# A two-helix minibinder against a Cof family protein from Streptococcus

## The target surface and the starting design

The target is a Cof family protein from Streptococcus, and the sequence used here may be only one domain of it. The binder is a minibinder of 73 residues.

Target sequence: MAIKLIATDMDGTFLDKNSQFDAERLKNLLEMAAEKGIYFVVASGRAVQSLKSLFAEFKDQVIFLGENGSEVEYRGKTLYEELMPKELYLEILEKIKKSHFKNADTVHLSGKNAAYMLSSIDDEYRAFLEHYYPTIVEVENFESIEDEIFKLGANFAADQVFEASQWLTQEIEDVVSMTSGYECLDVMLDHVNKGTGLSHLCEVLGISASEVIAFGDNYNDEHMLHFAGTAVAPENAVPEIKELANLIIADHDTGSVMAYMEEIVCQSN

Starting design, the first baseline: ELLALIRYYAGLALFRIYNAENEEIRRKYRKMFYLFQDLKVIFRRLSPEKKEKYFDEYKNIFLELVEQFNAIR

A model of the two together, with the target as the first chain:
Amino acid sequence: MAIKLIATDMDGTFLDKNSQFDAERLKNLLEMAAEKGIYFVVASGRAVQSLKSLFAEFKDQVIFLGENGSEVEYRGKTLYEELMPKELYLEILEKIKKSHFKNADTVHLSGKNAAYMLSSIDDEYRAFLEHYYPTIVEVENFESIEDEIFKLGANFAADQVFEASQWLTQEIEDVVSMTSGYECLDVMLDHVNKGTGLSHLCEVLGISASEVIAFGDNYNDEHMLHFAGTAVAPENAVPEIKELANLIIADHDTGSVMAYMEEIVCQSN
Amino acid sequence: ELLALIRYYAGLALFRIYNAENEEIRRKYRKMFYLFQDLKVIFRRLSPEKKEKYFDEYKNIFLELVEQFNAIR
Repeated sequence: MAIKLIATDMDGTFLDKNSQFDAERLKNLLEMAAEKGIYFVVASGRAVQSLKSLFAEFKDQVIFLGENGSEVEYRGKTLYEELMPKELYLEILEKIKKSHFKNADTVHLSGKNAAYMLSSIDDEYRAFLEHYYPTIVEVENFESIEDEIFKLGANFAADQVFEASQWLTQEIEDVVSMTSGYECLDVMLDHVNKGTGLSHLCEVLGISASEVIAFGDNYNDEHMLHFAGTAVAPENAVPEIKELANLIIADHDTGSVMAYMEEIVCQSN
Repeated sequence: ELLALIRYYAGLALFRIYNAENEEIRRKYRKMFYLFQDLKVIFRRLSPEKKEKYFDEYKNIFLELVEQFNAIR
């Protein structure tokens, strides 16, 4: 079966332990892939604006599947998007505001063109967001936003964030609310994932799942790996992902993912 | 109502993940969380005709997941 698309997760998969990649090797890989008609997709929970910054030198050679599959962009053109409706994120904000959880209006909306925060909130929250977003816009209220919104982030007291995650997930039908254990909680559409994003992309490109190879290491990669005809996991992947994978390669920090991609592209056609 | 029960268990699974006493228990609750979430999304997005036709099947799947969830040690 000929491979026509390579999709990869970033952290724990394509990126090394320092969140970096070998740009010269990637340049050569992408040139060879293009000659053989193979698309290259980066799939991430990060905003597309953040992925474009990380891959700035390759912006016309890489397909960006960001916001956990809610936005897919290629060469400046949106190929697929699934928006968090204004009514929904305003409802979530209202529920947080009326709750017993201490949030101090430290909320933001992740949009196509910027992350949006309230202008009334101090510079500490802006500094926090600058770790995740290249463009941040301060607004007087969220109702005035004219951008397309994909997810909501909210900070809670460290001793409340787990309960808040449970509460929002139970309270609002169309979302899931998750945290990594810090103060920050992400609220996302529950029906969008890297698999649905990749499936829509493949539909647009006329590519079947059997022509897709995907790389991933963690639970948010499960749907993408299940969709792809060939699923590859690095040794550092969680057990459930390794059970799903067709092939297990060396730990991500050894450069194993790019090395295997090079093998695939050199052997194609 | 079925959707509300599924959401209840999804949220409970998240809380159990965060408070799991070891990695083995945490992985078990994480698996359950994703199973409840997938079931929620699949059932909610069925047409009204298919929801009625397959309700008992989805309810039984849910009850099996609850049984697995309650068995985690």

Every structure below is a computed model, and every effect on binding is a prediction that no experiment has tested.

The binder covers a patch of the target with two characters. Its middle is largely nonpolar: Val176 and Met178 lie on strands, with Phe162 on a helix beside them. Around this lies a polar and strongly acidic rim, with Glu163 on the same helix as Phe162, Glu173, Asp174 and Asp190 in loops, and Glu240 on another helix. Tyr219 and His223 add an aromatic, polar edge.

Two binder helices meet this surface. On helix 1, Arg7 and Tyr8 sit by target Gln170, while Leu14, Phe15 and Tyr18 reach the nonpolar middle and the Phe162 helix. On helix 2, Phe33 and Gln37 face Val176, Arg30 and Tyr34 lie against Tyr219, and Lys40 and Arg44 meet the acidic loops. Each mutant below is compared with the baseline of its moment, and a swap is carried forward only where the text says so.

## Tyr8Ser

Should Tyr8Ser be made, recognition of the target is predicted to deteriorate. Tyr8 lies on helix 1, where its backbone hydrogen-bonds to target Gln170. Ser8 keeps that bond, so the listed contact at this position does not explain the loss. On helix 2, binder Arg45 no longer packs against target His191. A plausible inference is that the small serine gives up useful aromatic bulk. The baseline keeps Tyr8.

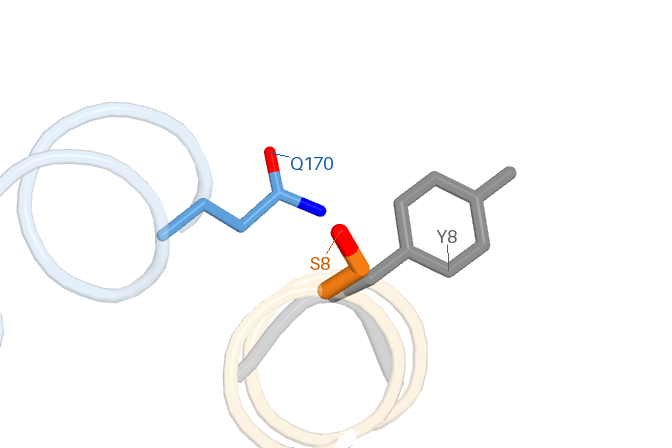
Close-up of Tyr8Ser beside target Gln170, with the old side chain in gray, the new one in orange and the target's residues in blue. The close-ups each come from a single predicted structure, whose polar contacts are dashed; only those that persist from model to model count as bonds in the text.

## Gly11Thr with Arg44Lys

Predicted binding affinity following Gly11Thr and Arg44Lys turns out much lower. Gly11, on helix 1, grazes target Gln166, Thr169 and Gln170; Thr11 instead lies near Glu240. On helix 2, Arg44 bonds to the backbone of Glu173 and forms salt bridges with Asp174 and Asp190, whereas Lys44 holds no steady contact. The whole binder sits differently, so these changes cannot be read one by one. Threonine's extra size at a close-fitting glycine may contribute, but the pair does not separate the two swaps. Neither is kept.

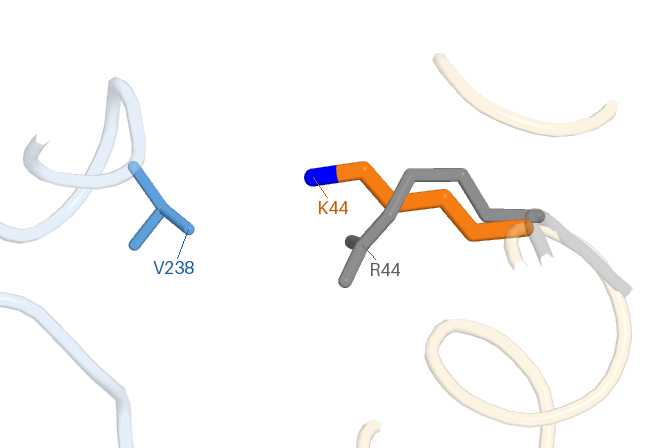
Close-up of Arg44Lys near target Val238, with the old binder laid onto the new pose.

## Tyr8Phe

Tyr8Phe — predicted effect: neutral for binding. The backbone of residue 8 still hydrogen-bonds to target Gln170, and no other contact is seen to change. Phenylalanine differs from tyrosine only in lacking the hydroxyl, so that group probably matters little here. Set beside the serine mutant, this suggests that the ring is the part worth keeping. The baseline stays with Tyr8.

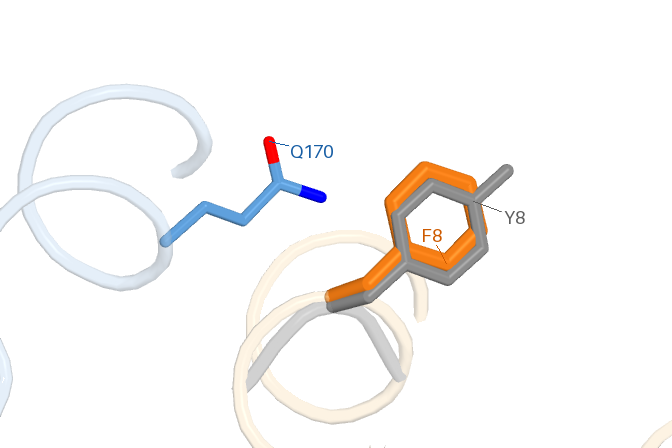
Close-up of Tyr8Phe beside target Gln170.

## Leu12Glu with Arg44Lys

Swap in Leu12Glu and Arg44Lys and the binder ends up, by prediction, a stronger binder. Leu12, on helix 1, only brushes target Gln166 and Gln170, while Glu12 hydrogen-bonds to Gln166. On helix 2, Lys44 retains the bond to the backbone of Glu173 and the salt bridges with Asp174 and Asp190, though it loses Arg44's packing on the first two. A polar side chain probably suits the glutamines better than leucine does, but the pair does not show how much each swap contributes. Both are carried forward, and the baseline now has Glu12 and Lys44.

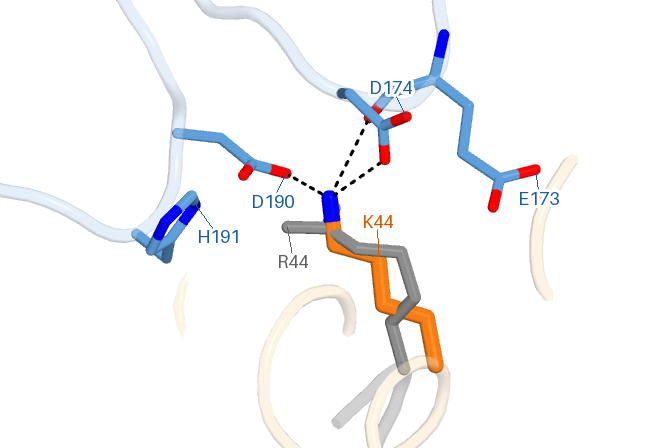
Close-up of Arg44Lys among target Glu173, Asp174, Asp190 and His191.

## Glu12Gln with Arg27Phe

Relative to the baseline, predicted binding of the mutant with Glu12Gln and Arg27Phe deteriorates. Gln12 loses the hydrogen bond to target Gln166 and merely skims Gln166 and Gln170. On helix 2, Arg27 packs against Pro239 and Glu240 and forms a salt bridge with Glu240; Phe27 keeps only the packing on Glu240. Binder Phe15 also loses its contacts with Phe162 and Glu163. Phenylalanine has no charge to offer an acidic neighbor, a likely part of the cost, though the two swaps remain entangled. Neither is adopted.

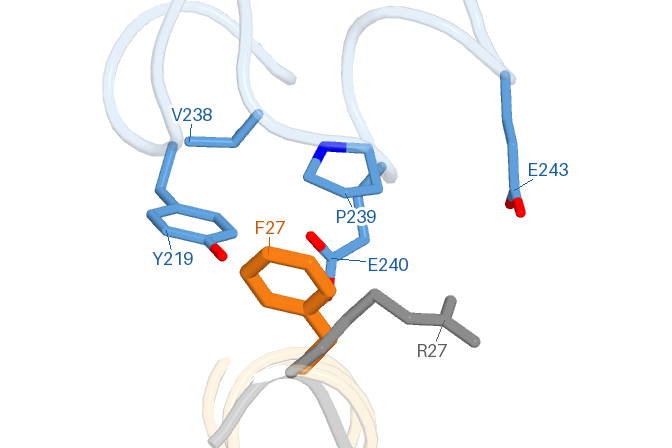
Close-up of Arg27Phe near target Tyr219, Val238, Pro239, Glu240 and Glu243.

## Phe15Thr with Tyr18Thr

Should Phe15Thr and Tyr18Thr be made together, recognition of the target is predicted to deteriorate severely. In the baseline, Phe15 packs against target Phe162, Glu163 and Gln166. One helical turn along, Tyr18 packs against Phe162, Ser165 and Thr179, and hydrogen-bonds to Ser165 and to the backbone of Thr179. The mutant's placement on the target is too uncertain for its new contacts to be read. The likeliest reason is the loss of two large aromatic side chains from the Phe162 region, without any way to rank them. Both aromatics stay.

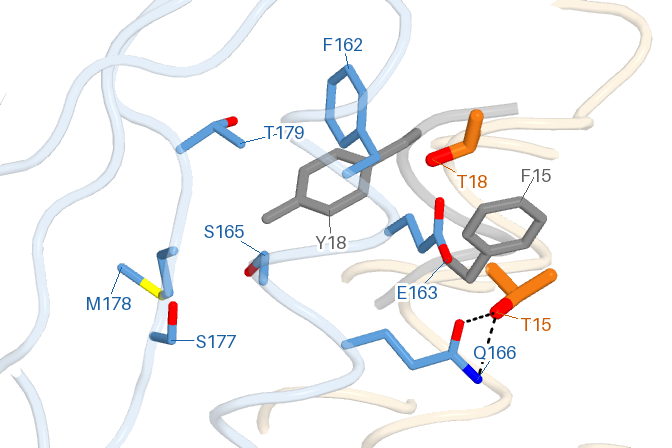
Close-up of Tyr18Thr and Phe15Thr, with target Phe162, Glu163, Ser165, Gln166, Ser177, Met178 and Thr179.

## Gly11Asn with Arg27Lys

Predicted binding affinity following Gly11Asn and Arg27Lys turns out much lower. Asn11 packs against target Glu240 and hydrogen-bonds to Glu243, while Lys27 trades its predecessor's place by Pro239 and Glu240 for a salt bridge with Asp174. These contacts belong to a shifted pose, so they do not amount to gains at the original site. Lysine preserves the positive charge, which makes the added bulk at position 11 a reasonable suspect, but the pair leaves this unproven. Gly11 and Arg27 remain.

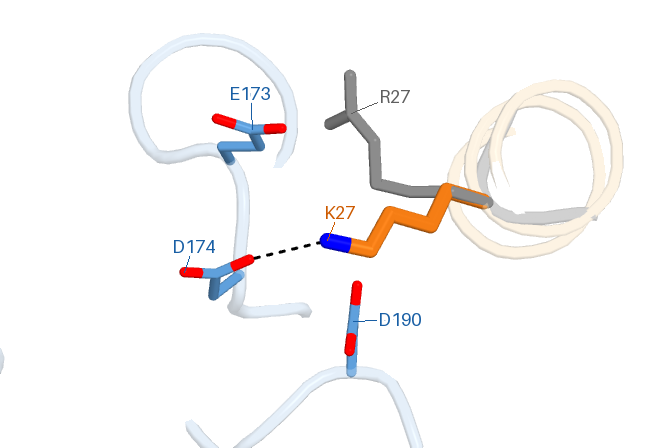
Close-up of Arg27Lys near target Glu173, Asp174 and Asp190, with the old binder laid onto the new pose.

## Gln37Leu

Gln37Leu — predicted effect: favorable for binding. Gln37 sits on helix 2 and makes only glancing contact with target Thr169, Val176 and Asp190. Leu37 packs firmly against Val176. Since this is a single swap, the gain belongs to it, and the probable reason is simple: a nonpolar side chain suits a nonpolar valine better than an amide does. Leu37 joins Glu12 and Lys44 in the baseline.

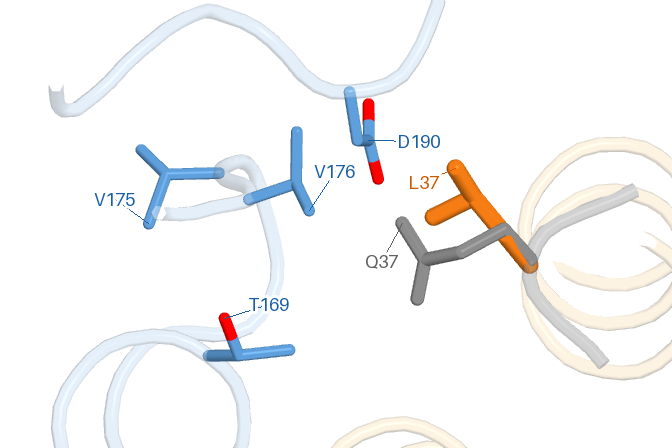
Close-up of Gln37Leu near target Thr169, Val175, Val176 and Asp190.

## Arg7Met

Swap in Arg7Met and the binder ends up, by prediction, a much weaker binder. Arg7, near the start of helix 1, hydrogen-bonds to the backbone of target Gln170, packs against Gln170 and Glu173, and forms a salt bridge with Glu173. Met7 has none of these; in a different pose, it lies against Tyr219 and Glu240. Methionine is uncharged and cannot replace the salt bridge, which probably accounts for much of the loss. Arg7 is retained.

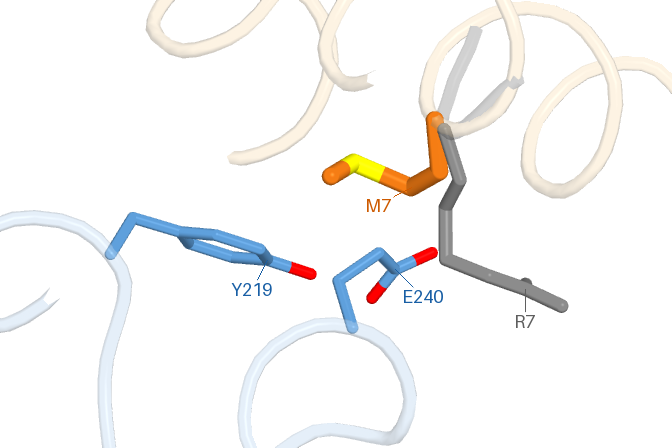
Close-up of Arg7Met near target Tyr219 and Glu240, with the old binder laid onto the new pose.

## Ala10Val

Relative to the baseline, predicted binding of the Ala10Val mutant persists essentially unchanged. Ala10, on helix 1, just meets target Thr169, and the larger Val10 packs against it. Elsewhere, binder Leu3 gains packing on Glu173 and Asp38 gains a hydrogen bond to His223, while Arg30 loses one to Tyr219. The modest extra contact is perhaps offset by such small shifts. Ala10 stays in the baseline.

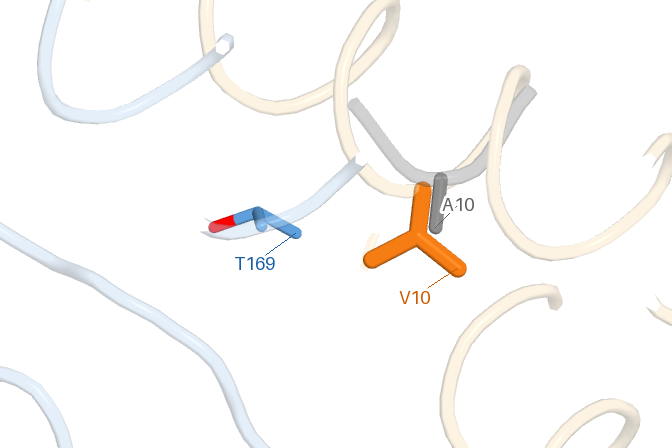
Close-up of Ala10Val beside target Thr169.

## Glu12Thr with Asn19Asp

Should Glu12Thr and Asn19Asp be made, recognition of the target is predicted to continue about unaltered. Thr12 hydrogen-bonds to target Gln170 where Glu12 bonds to Gln166. Farther along helix 1, Asp19 gives up Asn19's faint touch on Phe162. Binder Leu14 gains packing on Ser165, and Asp38 a hydrogen bond to His223. One polar partner may simply stand in for another at position 12, although opposing effects from the two swaps could also cancel. Neither is carried forward.

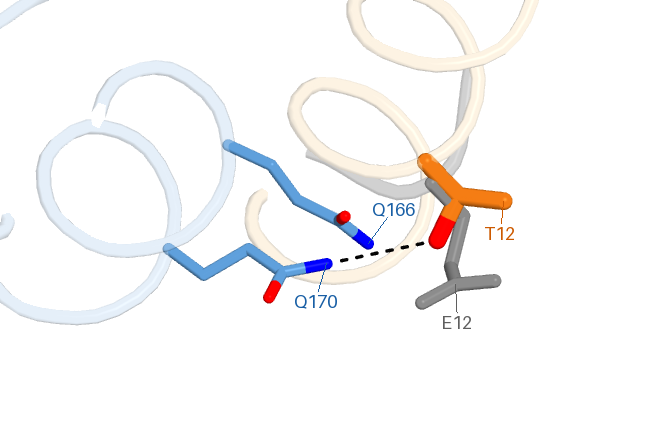
Close-up of Glu12Thr near target Gln166 and Gln170.

## Tyr18Phe with Tyr34Leu

Predicted binding affinity following Tyr18Phe and Tyr34Leu turns out lower. Phe18 still packs against target Phe162, Ser165 and Thr179, but the hydrogen bonds to Ser165 and to the backbone of Thr179 are gone. On helix 2, Leu34 continues to pack against Tyr219. Binder Phe15 also loses Phe162 and Glu163. The missing hydroxyl at position 18 offers a likely reason, yet the loss of the ring at position 34 could contribute too. Both tyrosines stay.

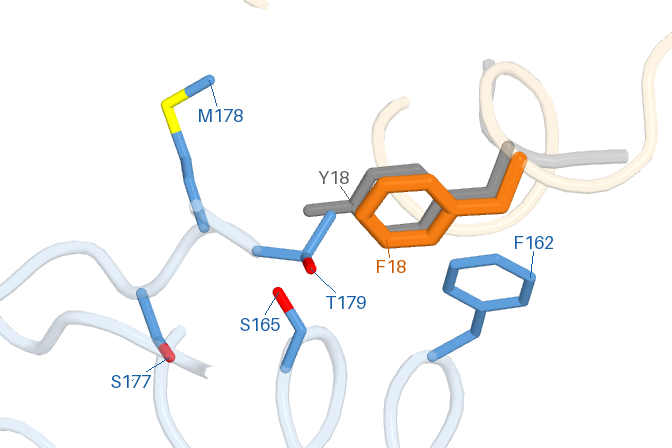
Close-up of Tyr18Phe near target Phe162, Ser165, Ser177, Met178 and Thr179.

## Phe15Tyr

Phe15Tyr — predicted effect: neutral for binding. Tyr15 packs against the same target residues as Phe15: Phe162, Glu163 and Gln166. The one gain lies elsewhere, a hydrogen bond from binder Asp38 to target His223. The aromatic ring is preserved, which probably explains why so little changes. On its own, this swap is not carried forward, and the baseline keeps Phe15.

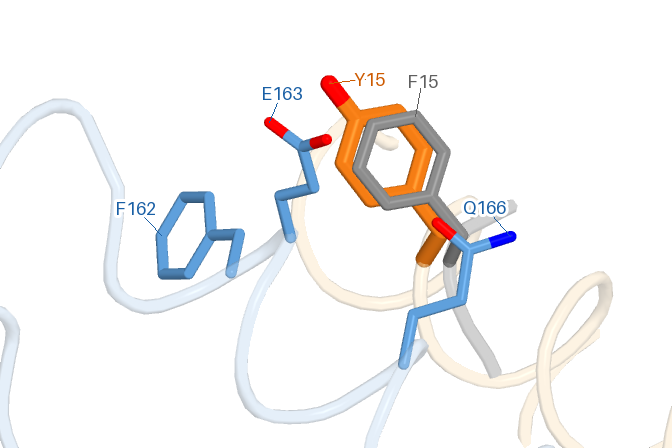
Close-up of Phe15Tyr near target Phe162, Glu163 and Gln166.

## Phe15Tyr with Asn19Val

Swap in Phe15Tyr and Asn19Val and the binder ends up, by prediction, a stronger binder. Tyr15 again matches the packing of Phe15, and Val19, like Asn19, only grazes target Phe162. Asp38 gains a hydrogen bond to His223, while Arg30 loses one to Tyr219. Because Phe15Tyr alone is neutral, the gain points to Asn19Val or to the combination. A nonpolar side chain may be more at ease beside Phe162, but the contacts do not settle the matter. Both swaps enter the baseline.

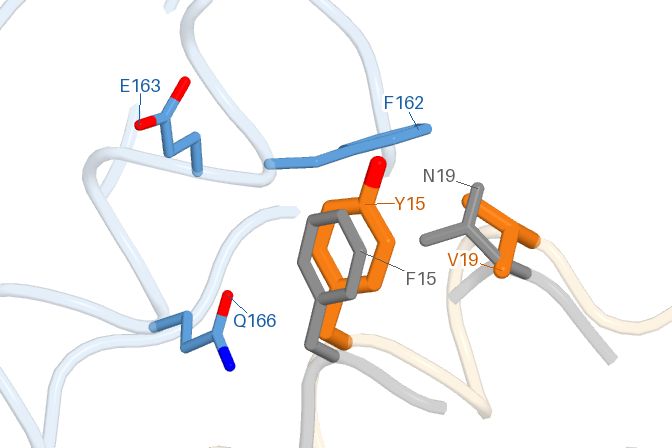
Close-up of Phe15Tyr and Asn19Val near target Phe162, Glu163 and Gln166.

## Glu12Asp with Lys40Glu

Relative to the baseline, predicted binding of the mutant with Glu12Asp and Lys40Glu deteriorates sharply. Asp12 has no steady partner on the target. On helix 2, Lys40 hydrogen-bonds to the backbone of Glu173 and Val175 and forms a salt bridge with Asp190; Glu40 merely grazes Tyr219 in an altered pose. Placing a negative charge where the target is already acidic is the probable main fault, although Glu12Asp may add to it. Neither swap is kept.

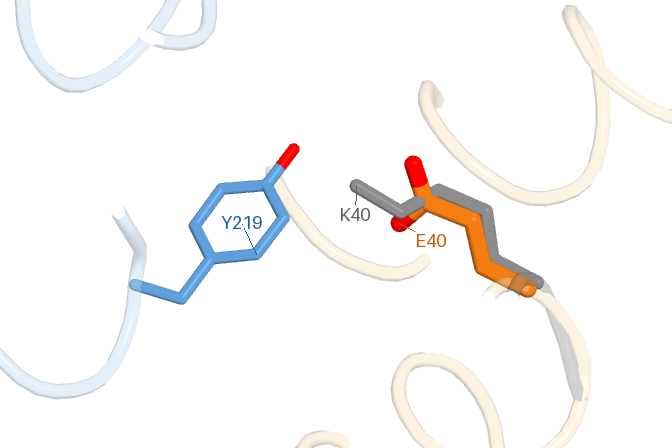
Close-up of Lys40Glu near target Tyr219, with the old binder laid onto the new pose.

## The final design

The overall best is the baseline that carries Leu12Glu, Phe15Tyr, Asn19Val, Gln37Leu and Arg44Lys. It is predicted to bind far better than the starting design, and its modelled interface is a confident one.

Final design: ELLALIRYYAGEALYRIYVAENEEIRRKYRKMFYLFLDLKVIFKRLSPEKKEKYFDEYKNIFLELVEQFNAIR

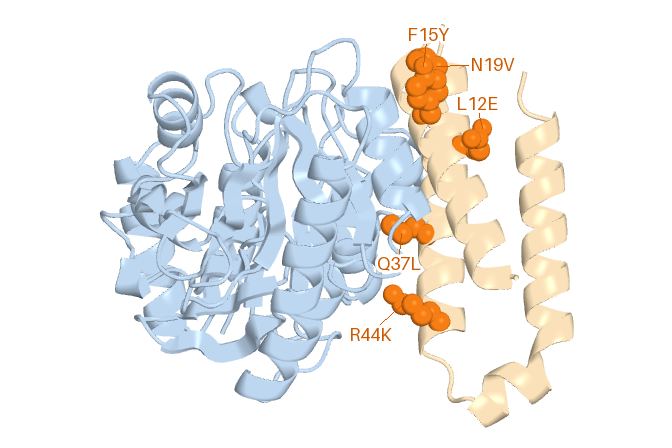
The whole final complex, with the target in pale blue, the binder in pale orange and the side chains that differ from the start as orange spheres.

## What this target wants from a binder

The predictions favor positive charge facing the acidic rim. Arg7 is the clearest case, since methionine alone is costly there. Lys40 probably matters as much, though its reversal to glutamate was only modelled alongside another swap. Position 44 can hold lysine in a strong design. Position 27 is less certain: both of its replacements weaken predicted binding, but each came with a partner.

The nonpolar middle asks for matching side chains. Leucine at position 37, against target Val176, is the best-supported gain. Aromatic rings are favored at position 8 and, with less certainty, at position 15, where tyrosine and phenylalanine are interchangeable when compared directly. Tyr18 appears to need both its ring and its hydroxyl, though neither of its mutants isolates it. Valine at position 19 looks helpful, for reasons that remain unclear.

Position 12 favors a polar side chain that can reach Gln166 or Gln170; glutamate and threonine both manage this in the models. What the predictions advise against is negative charge near Asp190, loss of the aromatics facing Phe162, and, more tentatively, anything bulkier than glycine at position 11.